# Side-chain replacements in a nanobody against a Sua5/YciO/YrdC/YwlC family protein

The starting design is a 123-residue nanobody that sits along a strand and against a neighbouring helix of its target, a Sua5/YciO/YrdC/YwlC family protein from Campylobacterota. All structures and binding effects described here are computational predictions, with no experimental measurement behind them.

Target sequence: MVRYSQKHCKIILHNKELVFLTPTDTTVGFVSQSALRLTQIKQRPPHKHFIKALPSLSVLQSFVRVPQKHKNRIRRAKRSTFVFPNGYSYRIIREKQHLSLIQKLGWAYTTSANLSGESFDELFAKDAADIIIKYPSRQIYKSASSIFKLNKIKLLRVR

Starting design: DVQLVESGGGLVQPGGSLRLSCAASGFTVNTYAMGWFRQAPGKEREFIGGIFASEDIEYYAVSVKGRFTISRDNSKNTLYLQMNSLRPEDTAVYYCAAINFNGFPSESNARYWGQGTLVTVSS

Here is the predicted structure of the unmutated complex.
Amino acid sequence: MVRYSQKHCKIILHNKELVFLTPTDTTVGFVSQSALRLTQIKQRPPHKHFIKALPSLSVLQSFVRVPQKHKNRIRRAKRSTFVFPNGYSYRIIREKQHLSLIQKLGWAYTTSANLSGESFDELFAKDAADIIIKYPSRQIYKSASSIFKLNKIKLLRVR
Amino acid sequence: DVQLVESGGGLVQPGGSLRLSCAASGFTVNTYAMGWFRQAPGKEREFIGGIFASEDIEYYAVSVKGRFTISRDNSKNTLYLQMNSLRPEDTAVYYCAAINFNGFPSESNARYWGQGTLVTVSS
């Protein structure tokens, strides 16, 4: 007699629904193309936008119009987040290992791997993610990104 | 021609270990992302973990993190899956796959598949 086994934790893997737990160019983060999944994991208001991590200026230009006078600064920036006039935020990834992941995804939302307002908890982070990324050498980045706010005329550091 | 051949499956008691091998021919294992999938009886095939083509960046399904380790030996053109702390729910046919360089861990992204090797974890 075979007993029926029910599993509630089986993951149905769809590329756009995956949540990655990974080192990033800043801190350990959740990375996903699903804002819904990240909103649920972070327990944050559903109207809040996540930063889009992008592999290049070219990909950024597919999402927003980039003023010509800011292109070179944005293209060369590292660990920097740019807030556009519509309130959306973007970061171009230049750190080689994390860039490799973002290039394979094409783009992804990124956020710190913690509940909003709380410190990092490894058990929480592993339980919330679907896929864990492991690099061959340990990379530890401590500082948050710089943040810049821009319009057609100005590009101002705000952090 | 491209061929992937899994070996190393068998019967093991709960808590035991097995090491699976996937011998590749017709291509070099570092030219594709390589991965392991498994299919339990009556279940859909699920992703276990993989390794990127040109980097030694590994990724794992959370369900096996800490128990399973993927490695690659380019000199033997072989991918490995070390399975530790095996449980009855790990019973499945294990498949090796070559995944498109830009692919995520899904069946639609796998270009080449092995025939599978059966792992049975039974007390």
């Amino acid at each position: 007699m075979v007993r029926y086994s029910q599993k509630h934790c089986k993951i149905i893997l769809h590329n756009k629904e995956l949540v990655f737990l990974t080192p990033t160019d800043t801190t350990v983060g959740f990375v996903s193309q699903s804002a819904l999944r990240l909103t649920q994991i972070k327990q944050r208001p559903p109207h809040k936008h996540f930063i889009k991590a992008l592999p290049s200026l070219s990909v950024l230009q597919s999402f927003v119009r980039v003023p010509q006078k800011h292109k070179n600064r944005i293209r060369r920036a590292k660990r920097s987040t740019f807030v556009f006039p519509n309130g959306y935020s973007y970061r171009i990834i230049r750190e080689k290992q994390h860039l490799s992941l973002i290039q394979k995804l094409g783009w992804a939302y990124t956020t710190s791997a913690n509940l909003s307002g709380e410190s990092f908890d490894e058990l929480f982070a592993k339980d919330a993610a679907d896929i864990i990324i492991k690099y061959p050498s340990r990379q530890i980045y401590k500082s948050a990104s710089s943040i810049f706010k821009l319009n057609k005329i100005k590009l101002l550091r705000v952090r | 021609d491209v061929q992937l051949v899994e070996s190393g499956g068998g019967l093991v008691q709960p808590g035991g270990s097995l090491r699976l091998s996937c011998a590749a021919s017709g291509f070099t294992v570092n030219t594709y992302a390589m991965g392991w999938f498994r299919q339990a009886p009556g279940k859909e095939r699920e992703f276990i973990g993989g390794i990127f083509a040109s980097e030694d960046i590994e990724y794992y399904a959370v369900s096996v993190k800490g128990r399973f380790t993927i490695s690659r030996d380019n000199s033997k053109n072989t991918l490995y899956l070390q399975m530790n702390s095996l449980r009855p729910e790990d019973t499945a046919v294990y498949y090796c796959a070559a995944i498109n360089f830009n692919g995520f861990p899904s069946e639609s992204n796998a270009r080449y598949w092995g025939q599978g090797t059966l792992v049975t974890v039974s007390s």

Residues are numbered sequentially along each chain, without an antibody numbering scheme. The binder's Glu58, Tyr60 and Val62 form backbone hydrogen bonds with target Lys134, Ile132 and Asp130, respectively. Around this pairing, binder Phe47 and Tyr59 rest on target Ile131, while binder Asp56 and Ile57 meet target Pro136 and Tyr135, respectively.

At the helix, the binder's Phe52 lies against target Lys104, and its Glu55 hydrogen-bonds to target Ser100. From CDR3, Phe104 reaches the target's Asn15, Phe20, Lys104 and Leu105, and Pro105 touches target Leu18. This design is the first baseline, the running best against which a variant is judged.

## 1. D56F

If the binder takes on D56F, its predicted engagement with the target is severely impaired. Asp56 in CDR2 lies against target Pro136, whereas the variant cannot be placed reliably. Aromatic rings often stack well on proline, but this site may lack room for one.

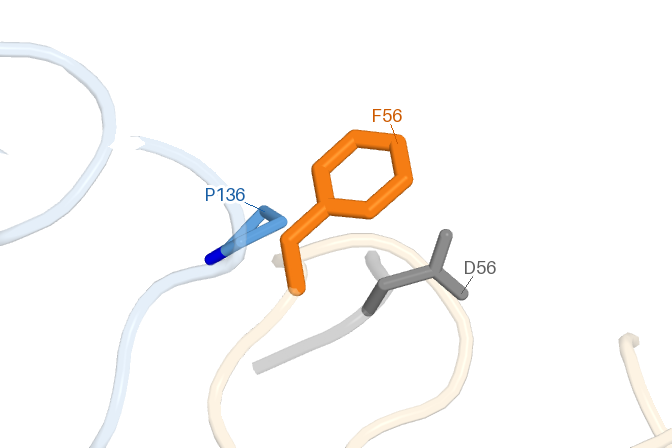
D56F beside target Pro136, with the variant laid onto the baseline pose, the old side chain in gray, the new in orange and the target in blue. In every panel, a dashed line is a polar contact in that particular model; some don't hold up in repeat predictions, and the text doesn't count them.

## 2. F104Y+S106T

The F104Y+S106T variant is predicted to bind worse. In a shifted pose, binder Tyr104 keeps target Asn15, Phe20 and Leu105, loses Lys104, and gains Lys16, Leu18 and Gln33. Binder Thr106 settles against target Asn15, which serine only grazes. The added hydroxyl may be costly to bury in a largely nonpolar patch, although the two replacements are not separated.

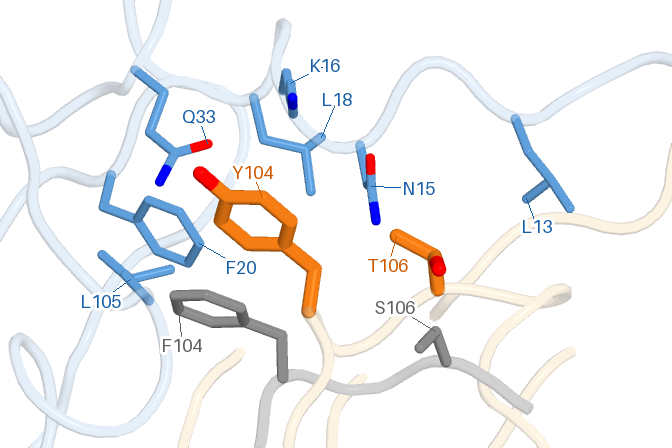
F104Y+S106T with target Leu13, Asn15, Lys16, Leu18, Phe20, Gln33 and Leu105.

## 3. F52Q

Under F52Q, the modelled interface becomes weaker. Binder Phe52 lies against target Lys104, but glutamine hardly reaches it. Binder Asp56 also loses target Pro136, and binder Phe104 loses target Lys104. The ring probably offers the lysine's aliphatic stem a broad surface that a flexible amide cannot supply.

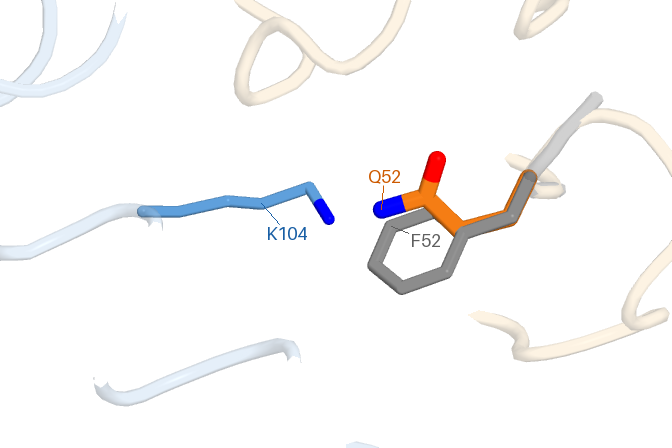
F52Q beside target Lys104, with the baseline binder laid onto the new pose.

## 4. D56V

If the binder takes on D56V, its engagement is expected to be greatly impaired. No dependable pose remains to compare with the contact between binder Asp56 and target Pro136. Valine is much smaller than phenylalanine, so its branching or nonpolar character may matter as well as size.

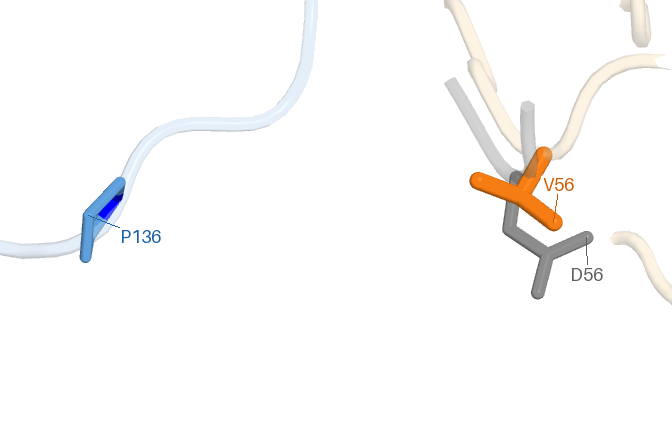
D56V beside target Pro136.

## 5. Y59Q+F104S

The Y59Q+F104S variant is predicted to bind far worse. It removes the binder ring that covers target Ile131 and the one that reaches target Phe20 and Leu105, and no reliable complex emerges. Smaller polar side chains presumably cover these hydrophobic surfaces poorly, though each replacement's share is unknown.

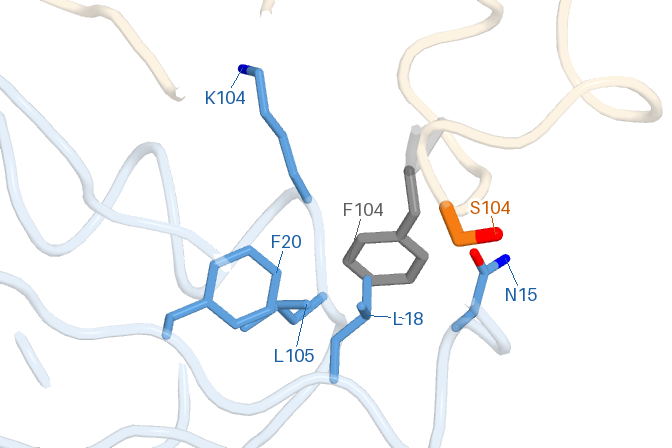
F104S with target Asn15, Leu18, Phe20, Lys104 and Leu105, the variant laid onto the baseline pose.

## 6. F101Y

Under F101Y, the computed interface becomes neither appreciably stronger nor weaker. Neither ring at this CDR3 position touches the target steadily, which may explain why the hydroxyl is tolerated. Binder Val62 loses target Ala129 at no evident cost, and the starting design remains the baseline.

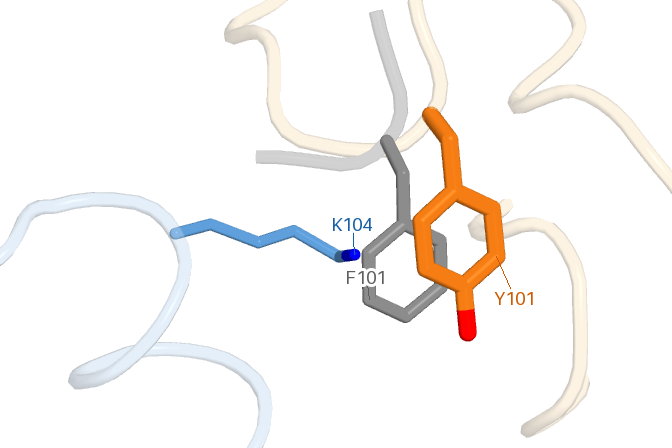
F101Y with target Lys104.

## 7. D56Y+N102Y

With D56Y+N102Y, the binder's predicted engagement is severely impaired. In the baseline, its Asp56 meets target Pro136 and its Asn102 brushes target Lys104; the variant has no trustworthy placement. The result agrees with a poor tolerance of bulk at binder position 56, although the second tyrosine may contribute.

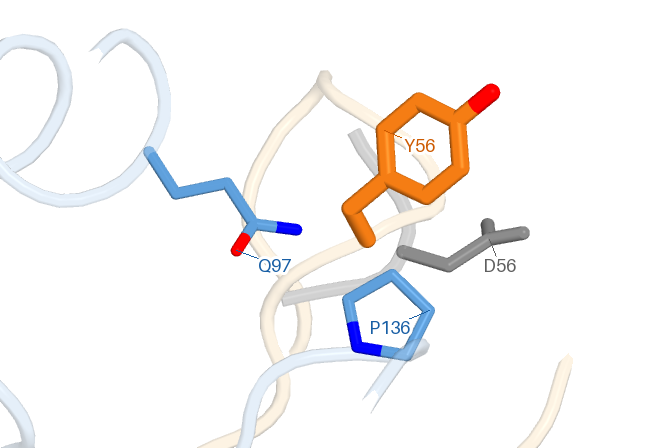
D56Y with target Gln97 and Pro136, the variant laid onto the baseline pose.

## 8. D56G+F101T

The D56G+F101T variant is predicted to bind better and becomes the baseline. The pose shifts, and binder Gly56 only grazes target Pro136, against which aspartate rests. Binder position 101 has no steady contact before or after. Glycine may let CDR2 settle into a shape that larger residues hinder, but its effect cannot be separated from that of F101T.

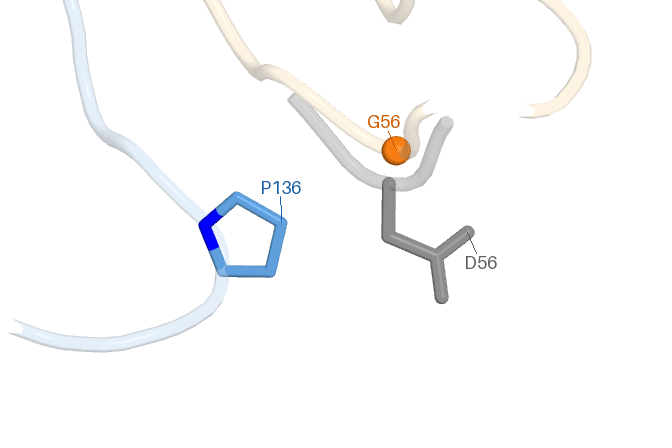
D56G beside target Pro136, with the previous binder laid onto the new pose.

## 9. R111Q

Under R111Q, the modelled interface becomes stronger, and the replacement is carried forward. Neither arginine nor glutamine at this CDR3 position holds a target contact, so direct interactions do not explain the gain. The pose shifts, which suggests an indirect effect of charge or loop conformation.

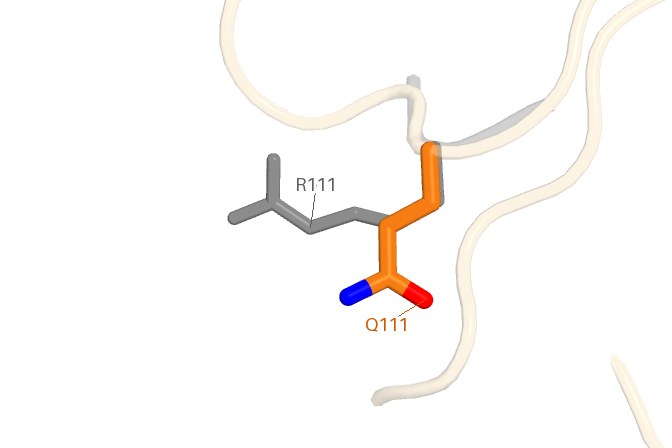
R111Q with the previous binder laid onto the new pose and no target residue near enough to draw.

## 10. E55Q+I57W

If the binder takes on E55Q+I57W, its engagement is expected to fall sharply. In the current baseline, binder Glu55 forms a salt bridge with target Lys104, and binder Ile57 lies against target Ser100 and Tyr135. The variant cannot be positioned with confidence. Glutamine removes the bridge's negative charge and tryptophan may crowd its site; either could be responsible.

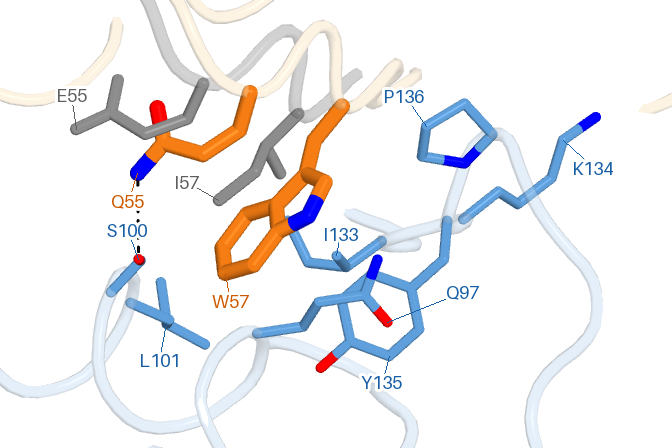
E55Q+I57W with target Gln97, Ser100, Leu101 and Ile133 to Pro136.

## 11. E55K+F104Y

The E55K+F104Y variant binds far worse in the prediction. No reliable pose is found. Lysine puts a positive charge where the binder pairs with target Lys104, making repulsion plausible. Tyrosine adds a hydroxyl to the ring that meets target Asn15, Phe20, Leu101 and Leu105, but as in design 2, its own effect is not isolated.

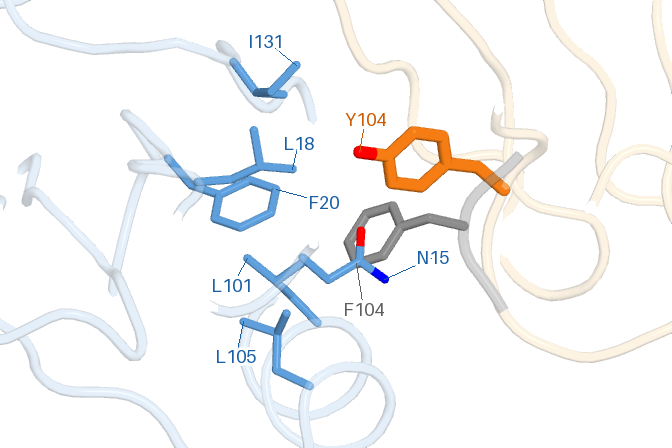
F104Y with target Asn15, Leu18, Phe20, Leu101, Leu105 and Ile131, the variant laid onto the baseline pose.

## 12. E55D+P105I

Under E55D+P105I, the predicted interface becomes stronger, and both replacements enter the baseline. Binder Asp55 keeps the salt bridge with target Lys104 and adds a hydrogen bond to target Ser100, although binder Phe104 loses target Leu101. The shorter acid seems well placed to serve both helix residues. Neither Pro105 nor Ile105 of the binder contacts the target steadily here, yet removing proline could help by relaxing CDR3.

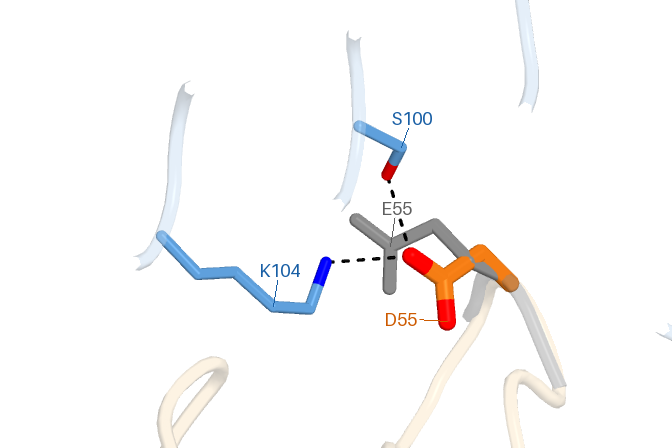
E55D with target Ser100 and Lys104.

## 13. Q111E

If the binder takes on Q111E, its predicted engagement is roughly preserved, and the baseline keeps Gln111. Neither side chain has a lasting target contact, though binder Ile57 regains target Ser100. Since neutral and acidic residues fare alike, the gain in design 9 may reflect the removal of arginine more than any property of glutamine.

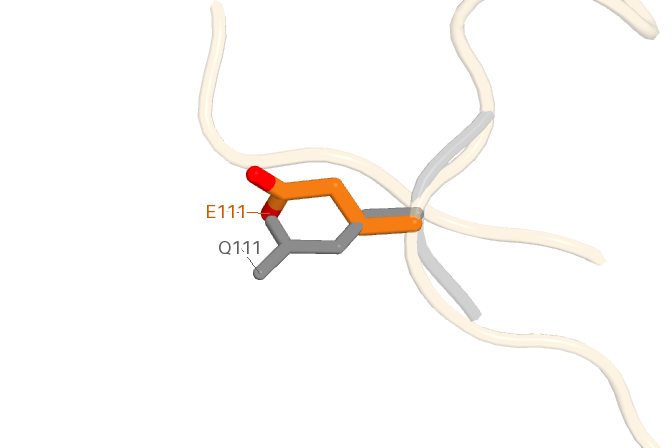
Q111E, with no target residue near enough to draw.

## 14. D55G+G56K

The D55G+G56K variant is predicted to bind much worse. It lacks the acid that engages target Ser100 and Lys104, and has no dependable pose. It also puts a long, positive side chain where binder Gly56 skims target Pro136. Both the lost salt bridge and renewed bulk are plausible causes.

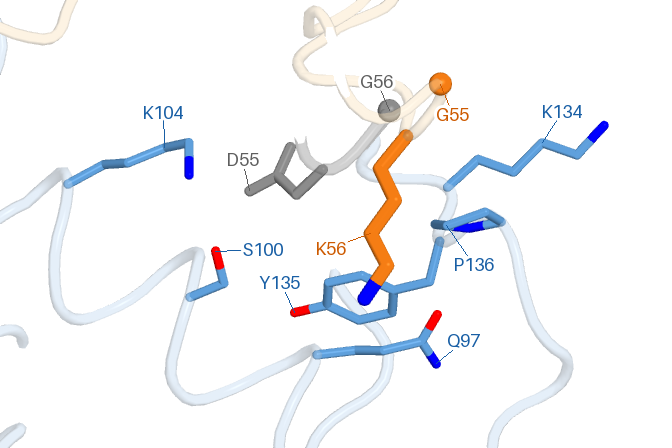
D55G+G56K with target Gln97, Ser100, Lys104 and Lys134 to Pro136.

## 15. E58D+Y59L

Under E58D+Y59L, the computed interface becomes weaker. Binder Asp58 retains the backbone hydrogen bond to target Lys134 but loses glutamate's packing against it, perhaps through shorter reach. Binder Leu59 keeps target Ile131 and adds Ile133. As the pose shifts, binder Phe104 gains target Lys104 and binder Val62 loses target Lys126. The new contacts apparently do not compensate.

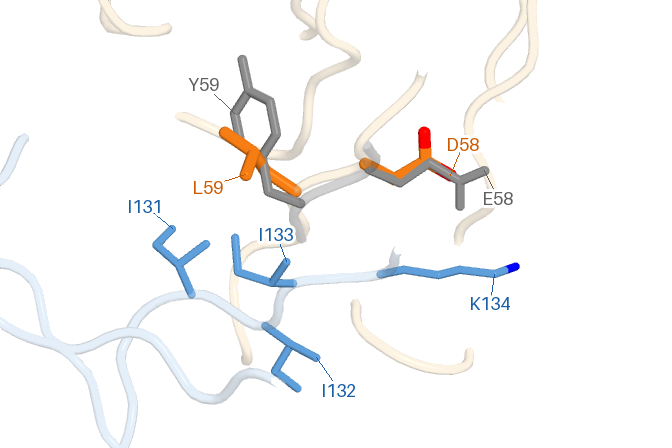
E58D+Y59L with target Ile131 to Lys134.

## 16. F52G+S106D

With F52G+S106D, the binder's engagement is expected to be greatly impaired. Its Gly52 loses the ring's contact with target Lys104, while its Asp106 reaches target Ile12 and His14, where serine has no steady partner. The pose moves: binder Tyr59 gains target Ile133, binder Phe104 gains target Lys104, and binder Val62 loses target Lys126. Design 3 suggests that the missing ring accounts for at least part of the decline.

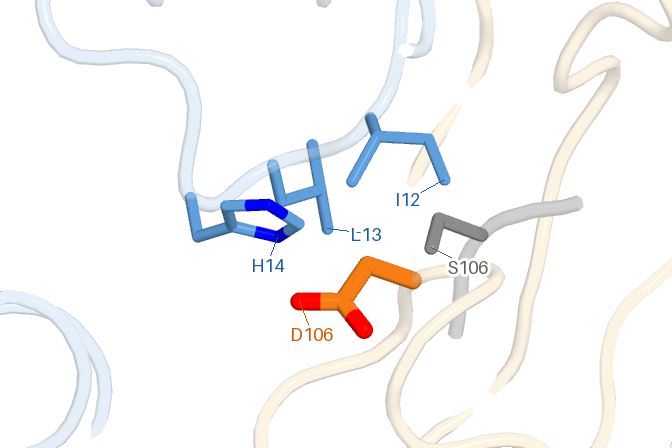
S106D with target Ile12, Leu13 and His14.

## 17. I57V+S108D

The I57V+S108D variant is predicted to bind worse. Like isoleucine, binder Val57 meets target Tyr135, and binder position 108 has no steady contact in either form. In the shifted pose, packing against target Lys134 passes from binder Glu58 to Tyr60, and binder Tyr59 gains target Ile133. These exchanges do not clearly explain the loss.

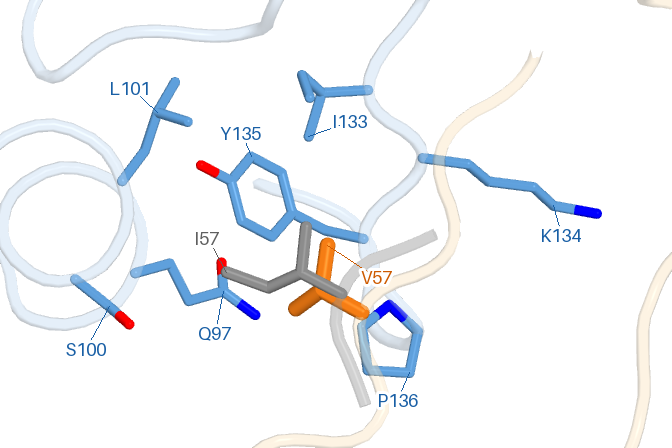
I57V with target Gln97, Ser100, Leu101 and Ile133 to Pro136.

## The final design and the target's preferences

Design 12 is the best overall. It carries E55D+D56G+F101T+P105I+R111Q, has a confidently modelled interface, and is predicted to bind far better than the starting design.

Final design: DVQLVESGGGLVQPGGSLRLSCAASGFTVNTYAMGWFRQAPGKEREFIGGIFASDGIEYYAVSVKGRFTISRDNSKNTLYLQMNSLRPEDTAVYYCAAINTNGFISESNAQYWGQGTLVTVSS

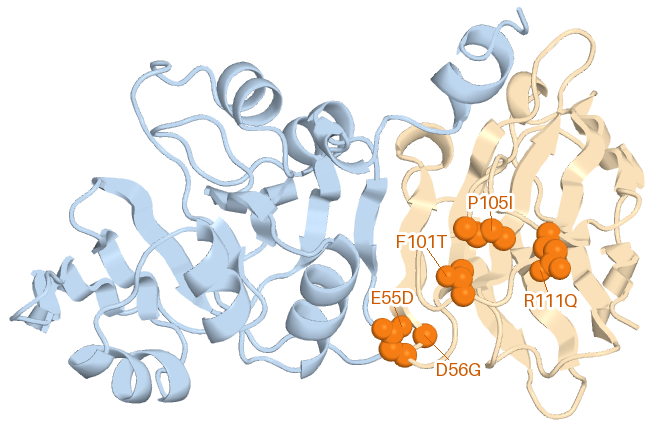
The final complex, with the target in pale blue, the binder in pale orange and side chains that differ from the start as orange spheres.

The predictions favor a binder that pairs its backbone with the target's strand and adjoining loop through Glu58, Tyr60 and Val62, while its Phe47 and Tyr59 cover target Ile131 and its Ile57 meets target Tyr135. At the helix, they favor an aromatic ring at binder position 52 against target Lys104, and a short acid at binder position 55 that reaches both that lysine and target Ser100. Binder Phe104 supplies nonpolar cover for target Phe20 and Leu105. Glycine is the preferred residue at binder position 56, though it is tested only alongside F101T, and glutamine or glutamate is preferable to arginine at binder position 111.

Single replacements argue against phenylalanine or valine at binder position 56 and against losing the ring at 52. Paired replacements argue, less specifically, against removing or reversing the charge at 55, resizing 57, shortening 58 and 59, or making 104 more polar. Additional contacts alone are a poor guide, since several variants that reach new target residues are predicted to bind less well.